Target, a helix-turn-helix protein from Coriobacteriia (possibly one domain of it): MAHGRTVDHIDLIAARMEQARFERGIPVAELARRVGVDRKRLGRILNGERAMRADEFVRLCEELKLGLERFDPIRNAASRVIG

Starting binder, a nanobody: QVQLVESGGGLVQPGGSLRLSCAASGFTFSSYRMTWVRQAPGKGPEWIAVIYSSGLEYRTDSTKGRFTISRDNAKNTLYLQMTSLKPEDTALYYCAKPNFGPSGSPFDYRGPGTQVTVSS

Folding the sequences together gives this model.
């Protein structure tokens, strides 16, 4: 997937959700079941291959206990490094 | 089958640097975002940084830019460059790939980890 932009909200959102899932100890399959998203689709979303729909975003934030501040691009801008 | 093997840990004094490596096999490494995670004794896992196949990366706020994730897709290797190490960075560090398997599957694919100990 091509990136020419300083900030990519899709990838940031997926990264913060993966951070929360990891730190809460929730397997991907279990998270998918809890929020009603197909397991393989959630995998692609978390891998940055697919954009998350708005309804999926809400359910994931609710399940993972995330507020919108976790996705603030300015707070996270220093993380953009290409190796 | 997915294999991840970490190396490069060790005992280091505060202020020191280490470069961790994660050798990957059994999947198309270049197609996946990869994650470094650490776990200190008695604590839950702490997500450190992720790097996408595009090279875009995000890091946890708590390390304040002292750790840099990178990848070499030709070598199927993930790296974590750690600088200005502090005692609170003492932990087992491992790389991870999400496990999309059915219910009852292991949490994520990870290696055995490499111990980083920062002690004066």
């Amino acid at each position: 997937m091509a990136h020419g932009r300083t900030v990519d909200h899709i990838d940031l959102i997926a990264a913060r959700m993966e951070q929360a899932r990891f730190e809460r100890g929730i397997p991907v399959a279990e998270l998918a079941r809890r929020v009603g998203v197909d397991r393989k689709r959630l995998g692609r979303i978390l891998n940055g291959e697919r954009a998350m729909r708005a309804d999926e975003f809400v359910r994931l934030c609710e399940e993972l206990k995330l507020g919108l501040e976790r996705f603030d691009p300015i707070r996270n801008a220093a993380s953009r490094v290409i190796g | 089958q997915v294999q991840l093997v970490e190396s490069g840990g060790g005992l280091v004094q505060p202020g020191g640097s280490l470069r961790l490596s994660c050798a990957a096999s059994g999947f198309t490494f270049s197609s996946y975002r990869m994650t470094w995670v650490r776990q200190a004794p008695g604590k839950g896992p702490e997500w450190i940084a992720v790097i996408y196949s595009s090279g875009l990366e995000y890091r946890t706020d708590s390390t304040k830019g002292r750790f840099t994730i990178s990848r070499d897709n030709a070598k199927n290797t993930l790296y974590l460059q750690m600088t200005s190490l502090k005692p609170e960075d003492t932990a087992l560090y491992y790389c991870a790939k999400p496990n999309f398997g059915p219910s009852g599957s292991p949490f994520d694919y990870r290696g055995p980890g490499t111990q980083v100990t920062v002690s004066s």

The site is mostly helical. The binder's CDR1 sits at target E18 and N47, CDR2 lies along target D11 to A15, and CDR3 reaches target R21, the G25 to P27 loop, V28 and G43. Framework residues cover target F22. Numbering is sequential along each chain, not an antibody scheme. All structures and binding changes here are computed, not measured in the lab.

### Candidate 1: positions 32 and 33

The swaps are Y to D at position 32 and R to D at position 33. Y32 only grazes target N47, while R33 forms a salt bridge with target E18 and hydrogen bonds with L46 and N47. Together they are expected to lower affinity sharply. The model finds no reliable pose. Two acids near target E18 may be repelled, though neither swap is isolated.

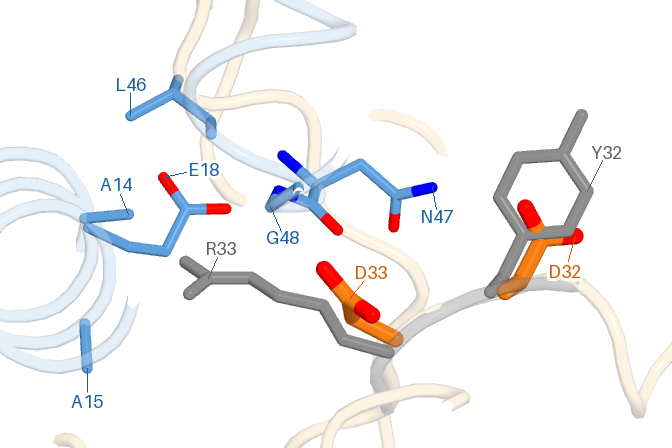
Y to D at 32 and R to D at 33, overlaid on the starting pose, with old side chains gray, new ones orange and target residues, including E18 and N47, blue. In every panel, a dashed line is a polar contact in that particular model; the description keeps to bonds found in a majority of the models.

### Candidate 2: position 32

Y to I at position 32 replaces the CDR1 ring that grazes target N47. Predicted binding is about unchanged. Isoleucine makes the same faint contact, suggesting that the ring contributes little.

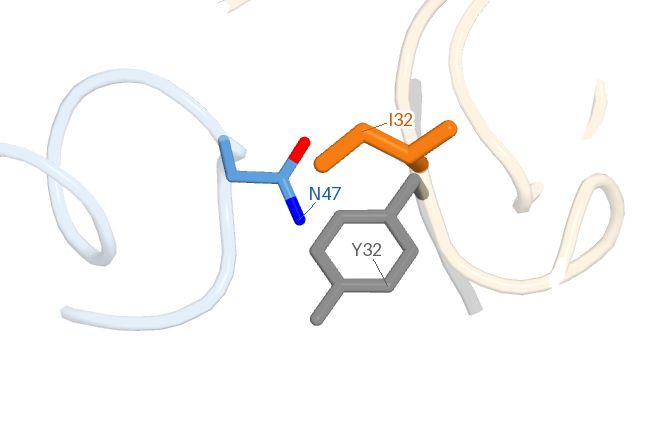
Y to I at 32, beside target N47.

### Candidate 3: position 98

P to S at position 98 changes a CDR3 residue with no lasting target contact. This candidate is predicted to bind more weakly than the running best. Its pose is uncertain, so contacts offer no explanation. Proline restricts the backbone and may hold CDR3 in a useful shape.

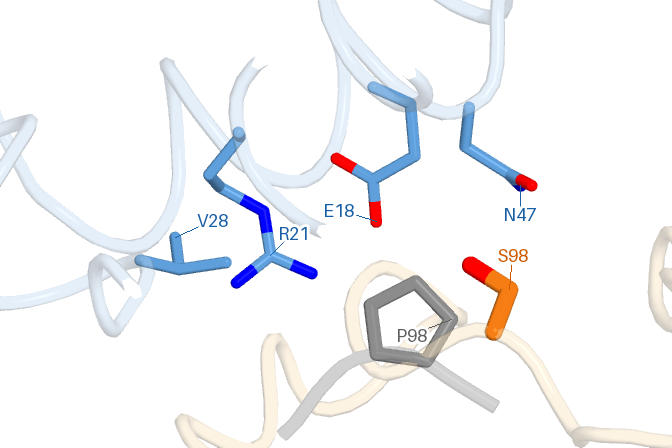
P to S at 98, near target E18, R21 and V28.

### Candidate 4: position 101

G to Y at position 101 adds a ring where CDR3 brushes target A29 and R39. The modelled binder is about equivalent to the running best. Y101 rests against target K40, but binder F100 loses its hydrogen bond to target R39 and binder F107 loses some packing, so gains and losses may cancel.

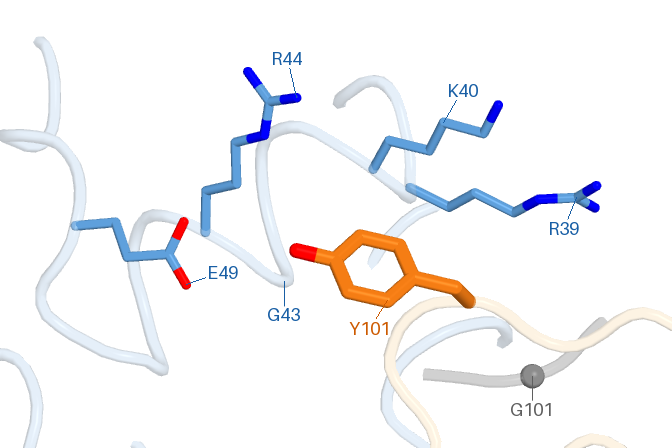
G to Y at 101, near target R39 and K40.

### Candidate 5: position 31

S to N at position 31 alters a CDR1 residue whose backbone hydrogen bonds to target N47. The swap is expected to leave affinity intact. N31 only skims that target residue, so the bond seems dispensable.

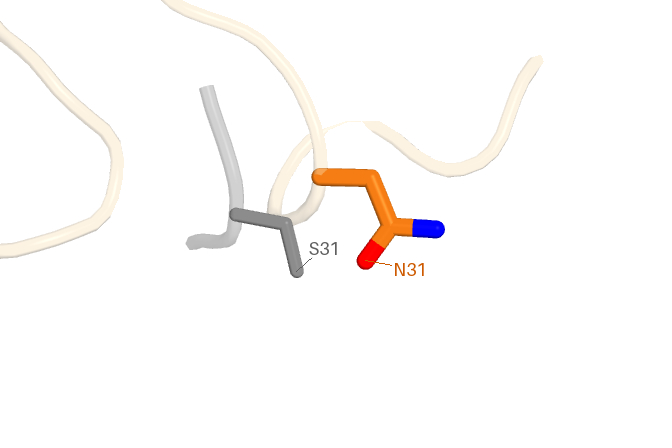
S to N at 31, with no target residue close enough to draw.

### Candidate 6: position 108

D to Q at position 108 neutralizes a CDR3 acid that forms a salt bridge with target R21, touches F22 and lies near the like-charged E18. Computed binding is reduced. No dependable pose emerges, but the acid plausibly gains more from target R21 than it loses to E18.

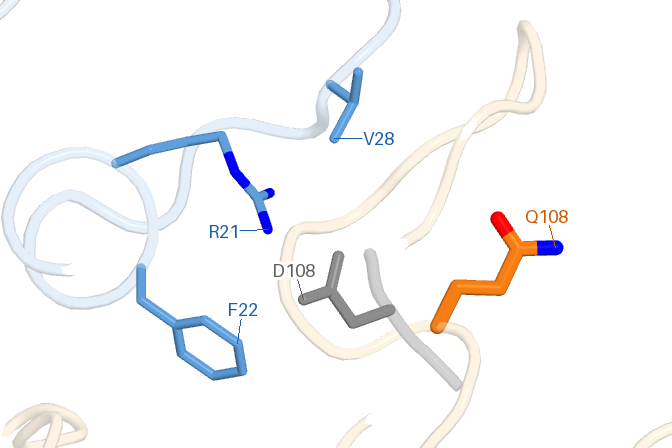
D to Q at 108, overlaid on the earlier pose beside target R21 and F22.

### Candidate 7: position 107

F to Y at position 107 adds a hydroxyl to the CDR3 ring lying against target F22, G25, I26 and P27. This candidate is predicted to bind about as strongly as the running best. Y107 keeps only target G25, and binder W47 loses target E23. The thinner contacts do not explain the tie.

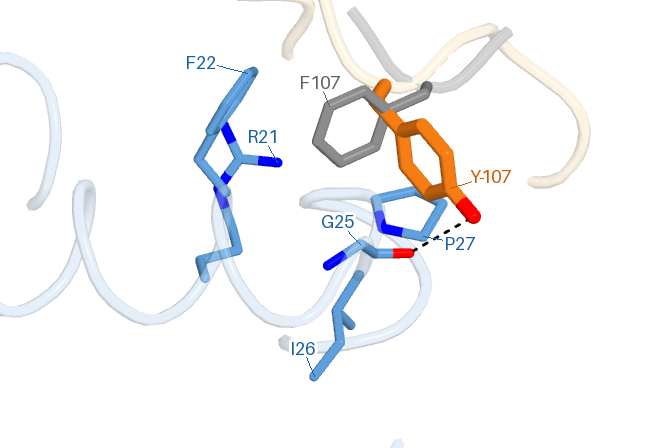
F to Y at 107, beside target F22 and G25 to P27.

### Candidate 8: position 58

Y to W at position 58 enlarges a CDR2 ring that covers target D11, L12 and A15 and hydrogen bonds to the D8 backbone. The prediction is an equivalent binder. Tryptophan sits further along the helix, on target A15, R16 and Q19, apparently trading one patch for another.

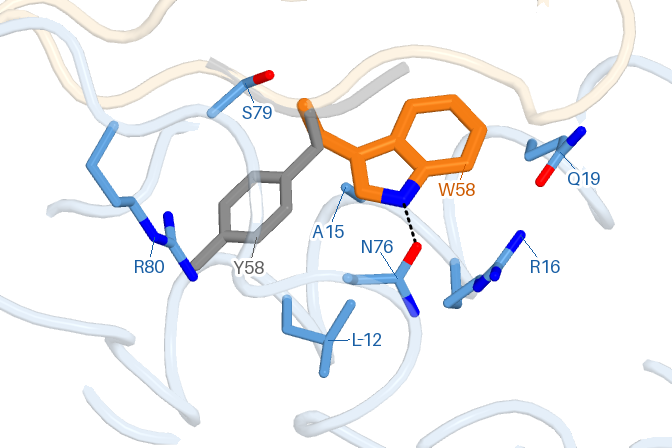
Y to W at 58, near target A15, R16 and Q19.

### Candidate 9: position 32

Y to L at position 32 again replaces the ring at the edge of target N47. Affinity is expected to hold. Leucine makes the same light touch as tyrosine and isoleucine, which fits a peripheral position tolerant of hydrophobic side chains.

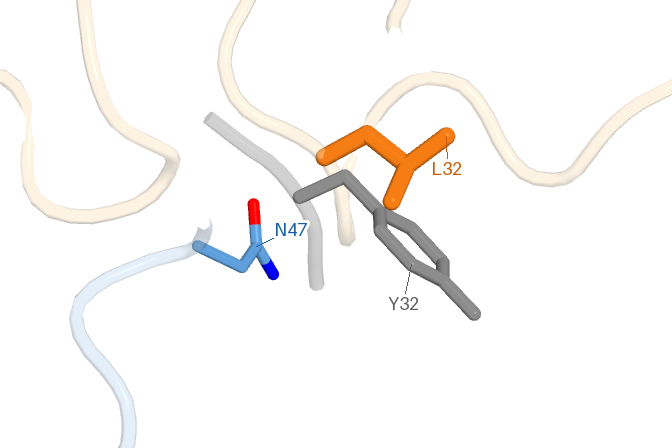
Y to L at 32, beside target N47.

### Candidate 10: position 56

L to I at position 56 reshapes a CDR2 side chain resting on target D11 and R80. Modelled binding is essentially unchanged. Isoleucine only brushes those residues and target V81, so leucine's packing probably adds little.

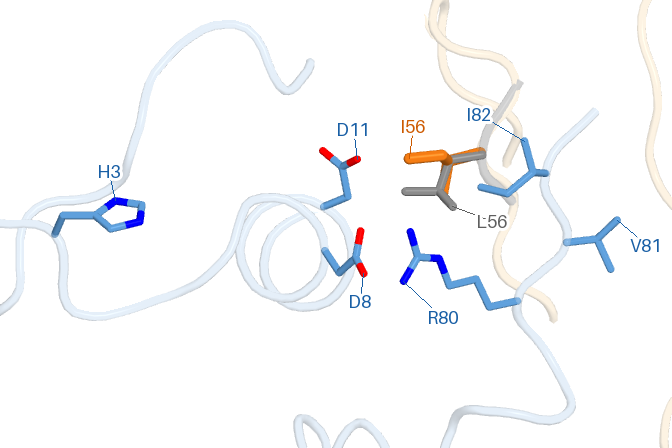
L to I at 56, near target D11, R80 and V81.

### Candidate 11: positions 56 and 103

L to D at position 56 comes with S to D at position 103. L56 contacts target D11 and R80, while S103 in CDR3 grazes target A29. Predicted binding is about as strong as for the running best. D56 sits near the like charge of target D11, and D103 has no lasting contact. The contacts do not explain why the repulsion is tolerated.

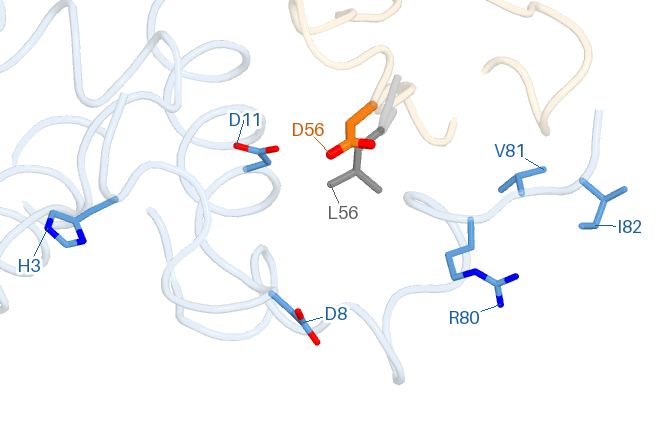
L to D at 56, near target D8, D11 and R80.

### Candidate 12: positions 59 and 98

R to Q at position 59 is paired with P to E at position 98. R59 in CDR2 skims target R16, S79 and V81, and P98 has no regular partner. The pair makes a poorer binder in the model, with no reliable pose. Losing proline is the likelier cause, given candidate 3, but the swap at 59 may contribute.

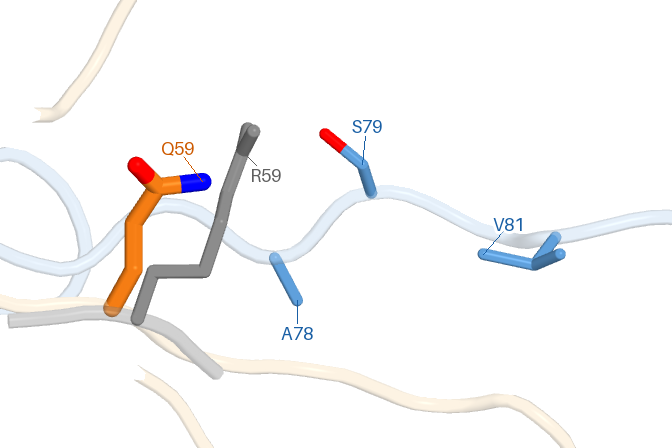
R to Q at 59, near target S79 and V81.

### Candidate 13: positions 57 and 100

The swaps are E to D at position 57 and F to Y at position 100. E57 in CDR2 touches target S79. F100 in CDR3 lies on target V28 and G43, its backbone bonded to R39. The pair is expected to raise affinity, and this candidate replaces the start as the running best.

D57 loses steady contact, while Y100 keeps phenylalanine's partners. These contacts do not explain the gain, and neither swap can take sole credit.

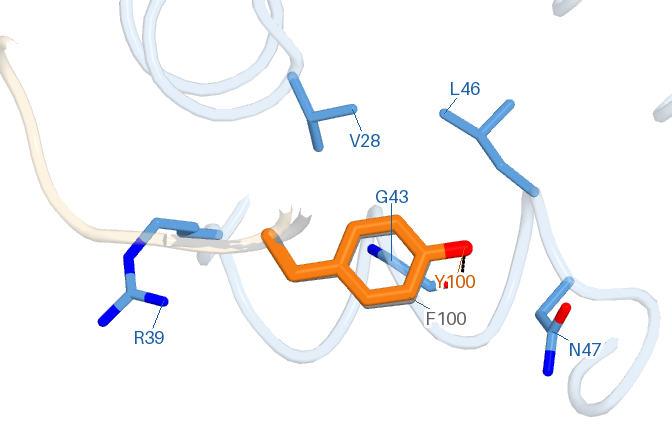
F to Y at 100, among target V28, R39, G43 and N47.

### Candidate 14: position 33

R to L at position 33 removes the side chain that forms a salt bridge with target E18 and hydrogen bonds to the L46 backbone. Predicted binding is greatly improved, and the swap is carried forward.

Leucine still lies against target E18 and keeps the backbone hydrogen bond to N47. Burying arginine means stripping water from its charge, a cost the salt bridge may not repay. Leucine would fill the space without that cost, whereas the aspartate of candidate 1 would not.

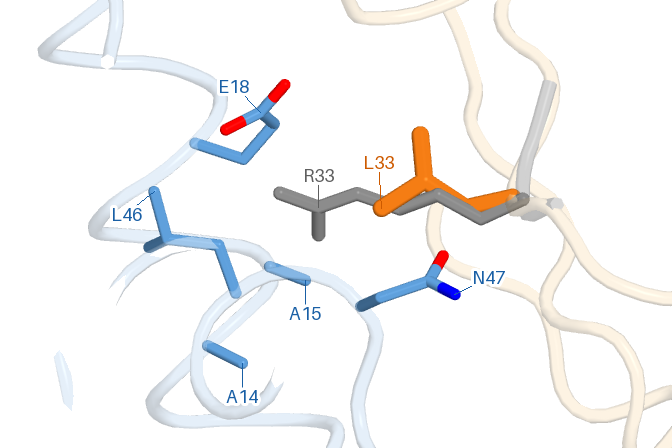
R to L at 33, among target E18, L46 and N47.

### Candidate 15: position 107

F to Y at position 107 returns on the new background, where F107 still covers target F22 and G25 to P27. It is predicted to bind as strongly as the running best and is not kept. Y107 hydrogen bonds to the backbones of target F22 and G25, but binder D108 loses its salt bridge to target R21, possibly offsetting the gain.

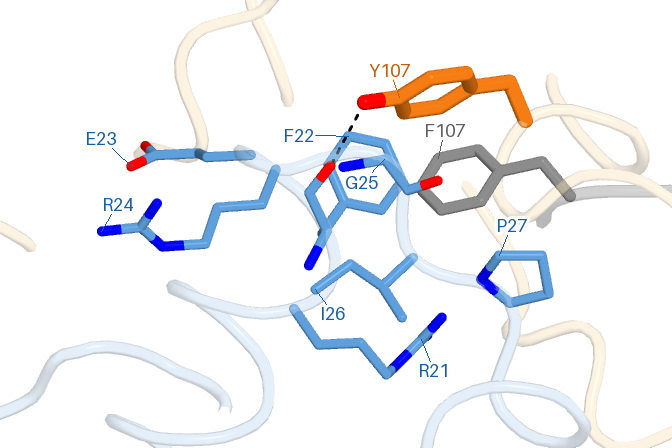
F to Y at 107, beside target R21, F22 and G25.

### Candidate 16: position 100

Y to N at position 100 removes a ring that now touches target V28, G43 and N47. The computed result is a poorer binder than the running best. The backbone bond to target R39 survives but the packing goes, suggesting that the large ring matters.

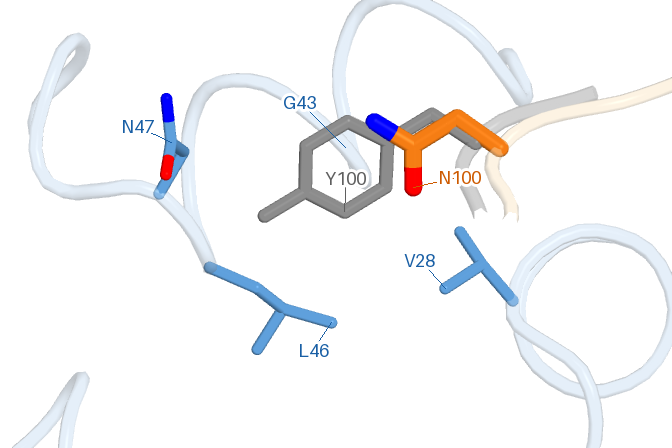
Y to N at 100, near target V28, G43 and N47.

### Candidate 17: position 56

L to Y at position 56 replaces a leucine now resting only on target D11. The swap is expected to raise affinity and joins the running best. Y56 reaches target L12 as well as D11, and binder Y52 gains packing and a hydrogen bond at target A14. The ring may seat CDR2 on the helix in a way leucine, isoleucine and aspartate cannot.

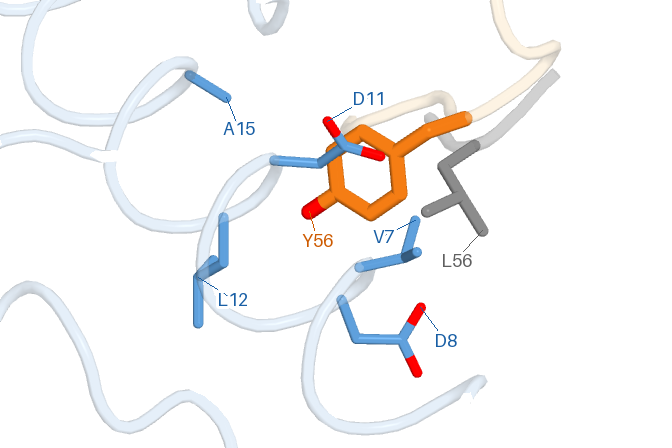
L to Y at 56, beside target D11 and L12.

### Candidate 18: position 100

Y to H at position 100 shrinks the ring lying on target V28, G43 and N47. Predicted binding is reduced, so tyrosine stays. Histidine keeps those partners and bonds to the target G43 backbone, while the bond to target R39 passes to binder G101. Binder Y58 and F107 lose target L12 and F22, respectively. A smaller, more polar ring may fit this patch less well.

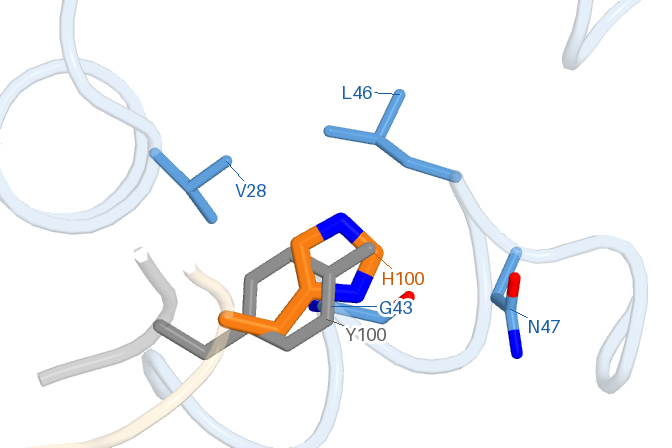
Y to H at 100, near target V28, G43 and N47.

### What this target wants

The overall best is candidate 17, predicted to bind far better than the start: QVQLVESGGGLVQPGGSLRLSCAASGFTFSSYLMTWVRQAPGKGPEWIAVIYSSGYDYRTDSTKGRFTISRDNAKNTLYLQMTSLKPEDTALYYCAKPNYGPSGSPFDYRGPGTQVTVSS

It carries R to L at position 33, L to Y at position 56, E to D at position 57 and F to Y at position 100.

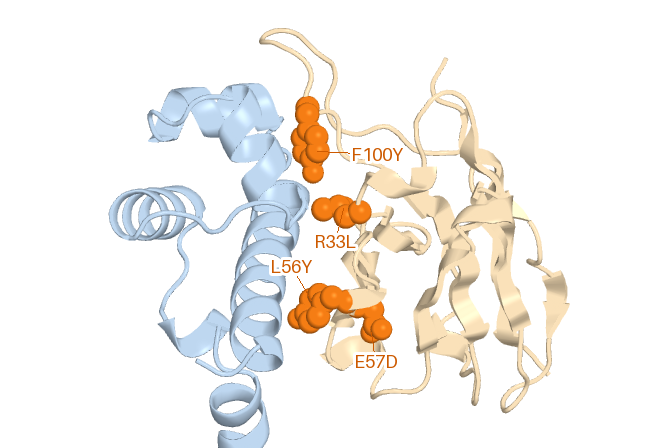
The final complex, with the target pale blue, the binder pale orange and the changed side chains as orange spheres.

The predictions favor a neutral, hydrophobic leucine at binder position 33, even beside target E18. They favor tyrosine at 56 against target D11 and L12, and a large aromatic at 100 over target V28 and G43, best seen as Y100 together with D57. Binder Y52 and Y58 extend the helix contact, V37 and W47 cover target F22, and an aromatic at 107 meets the neighboring target loop.

They also favor keeping binder P98, probably for loop shape, and D108, which faces target R21. The single swaps tried at 31, 32, 58, 101 and 107 make little predicted difference. What to avoid, by these models, is a pair of acids at 32 and 33, a smaller polar residue at 100, or losing the proline at 98 or the acid at 108.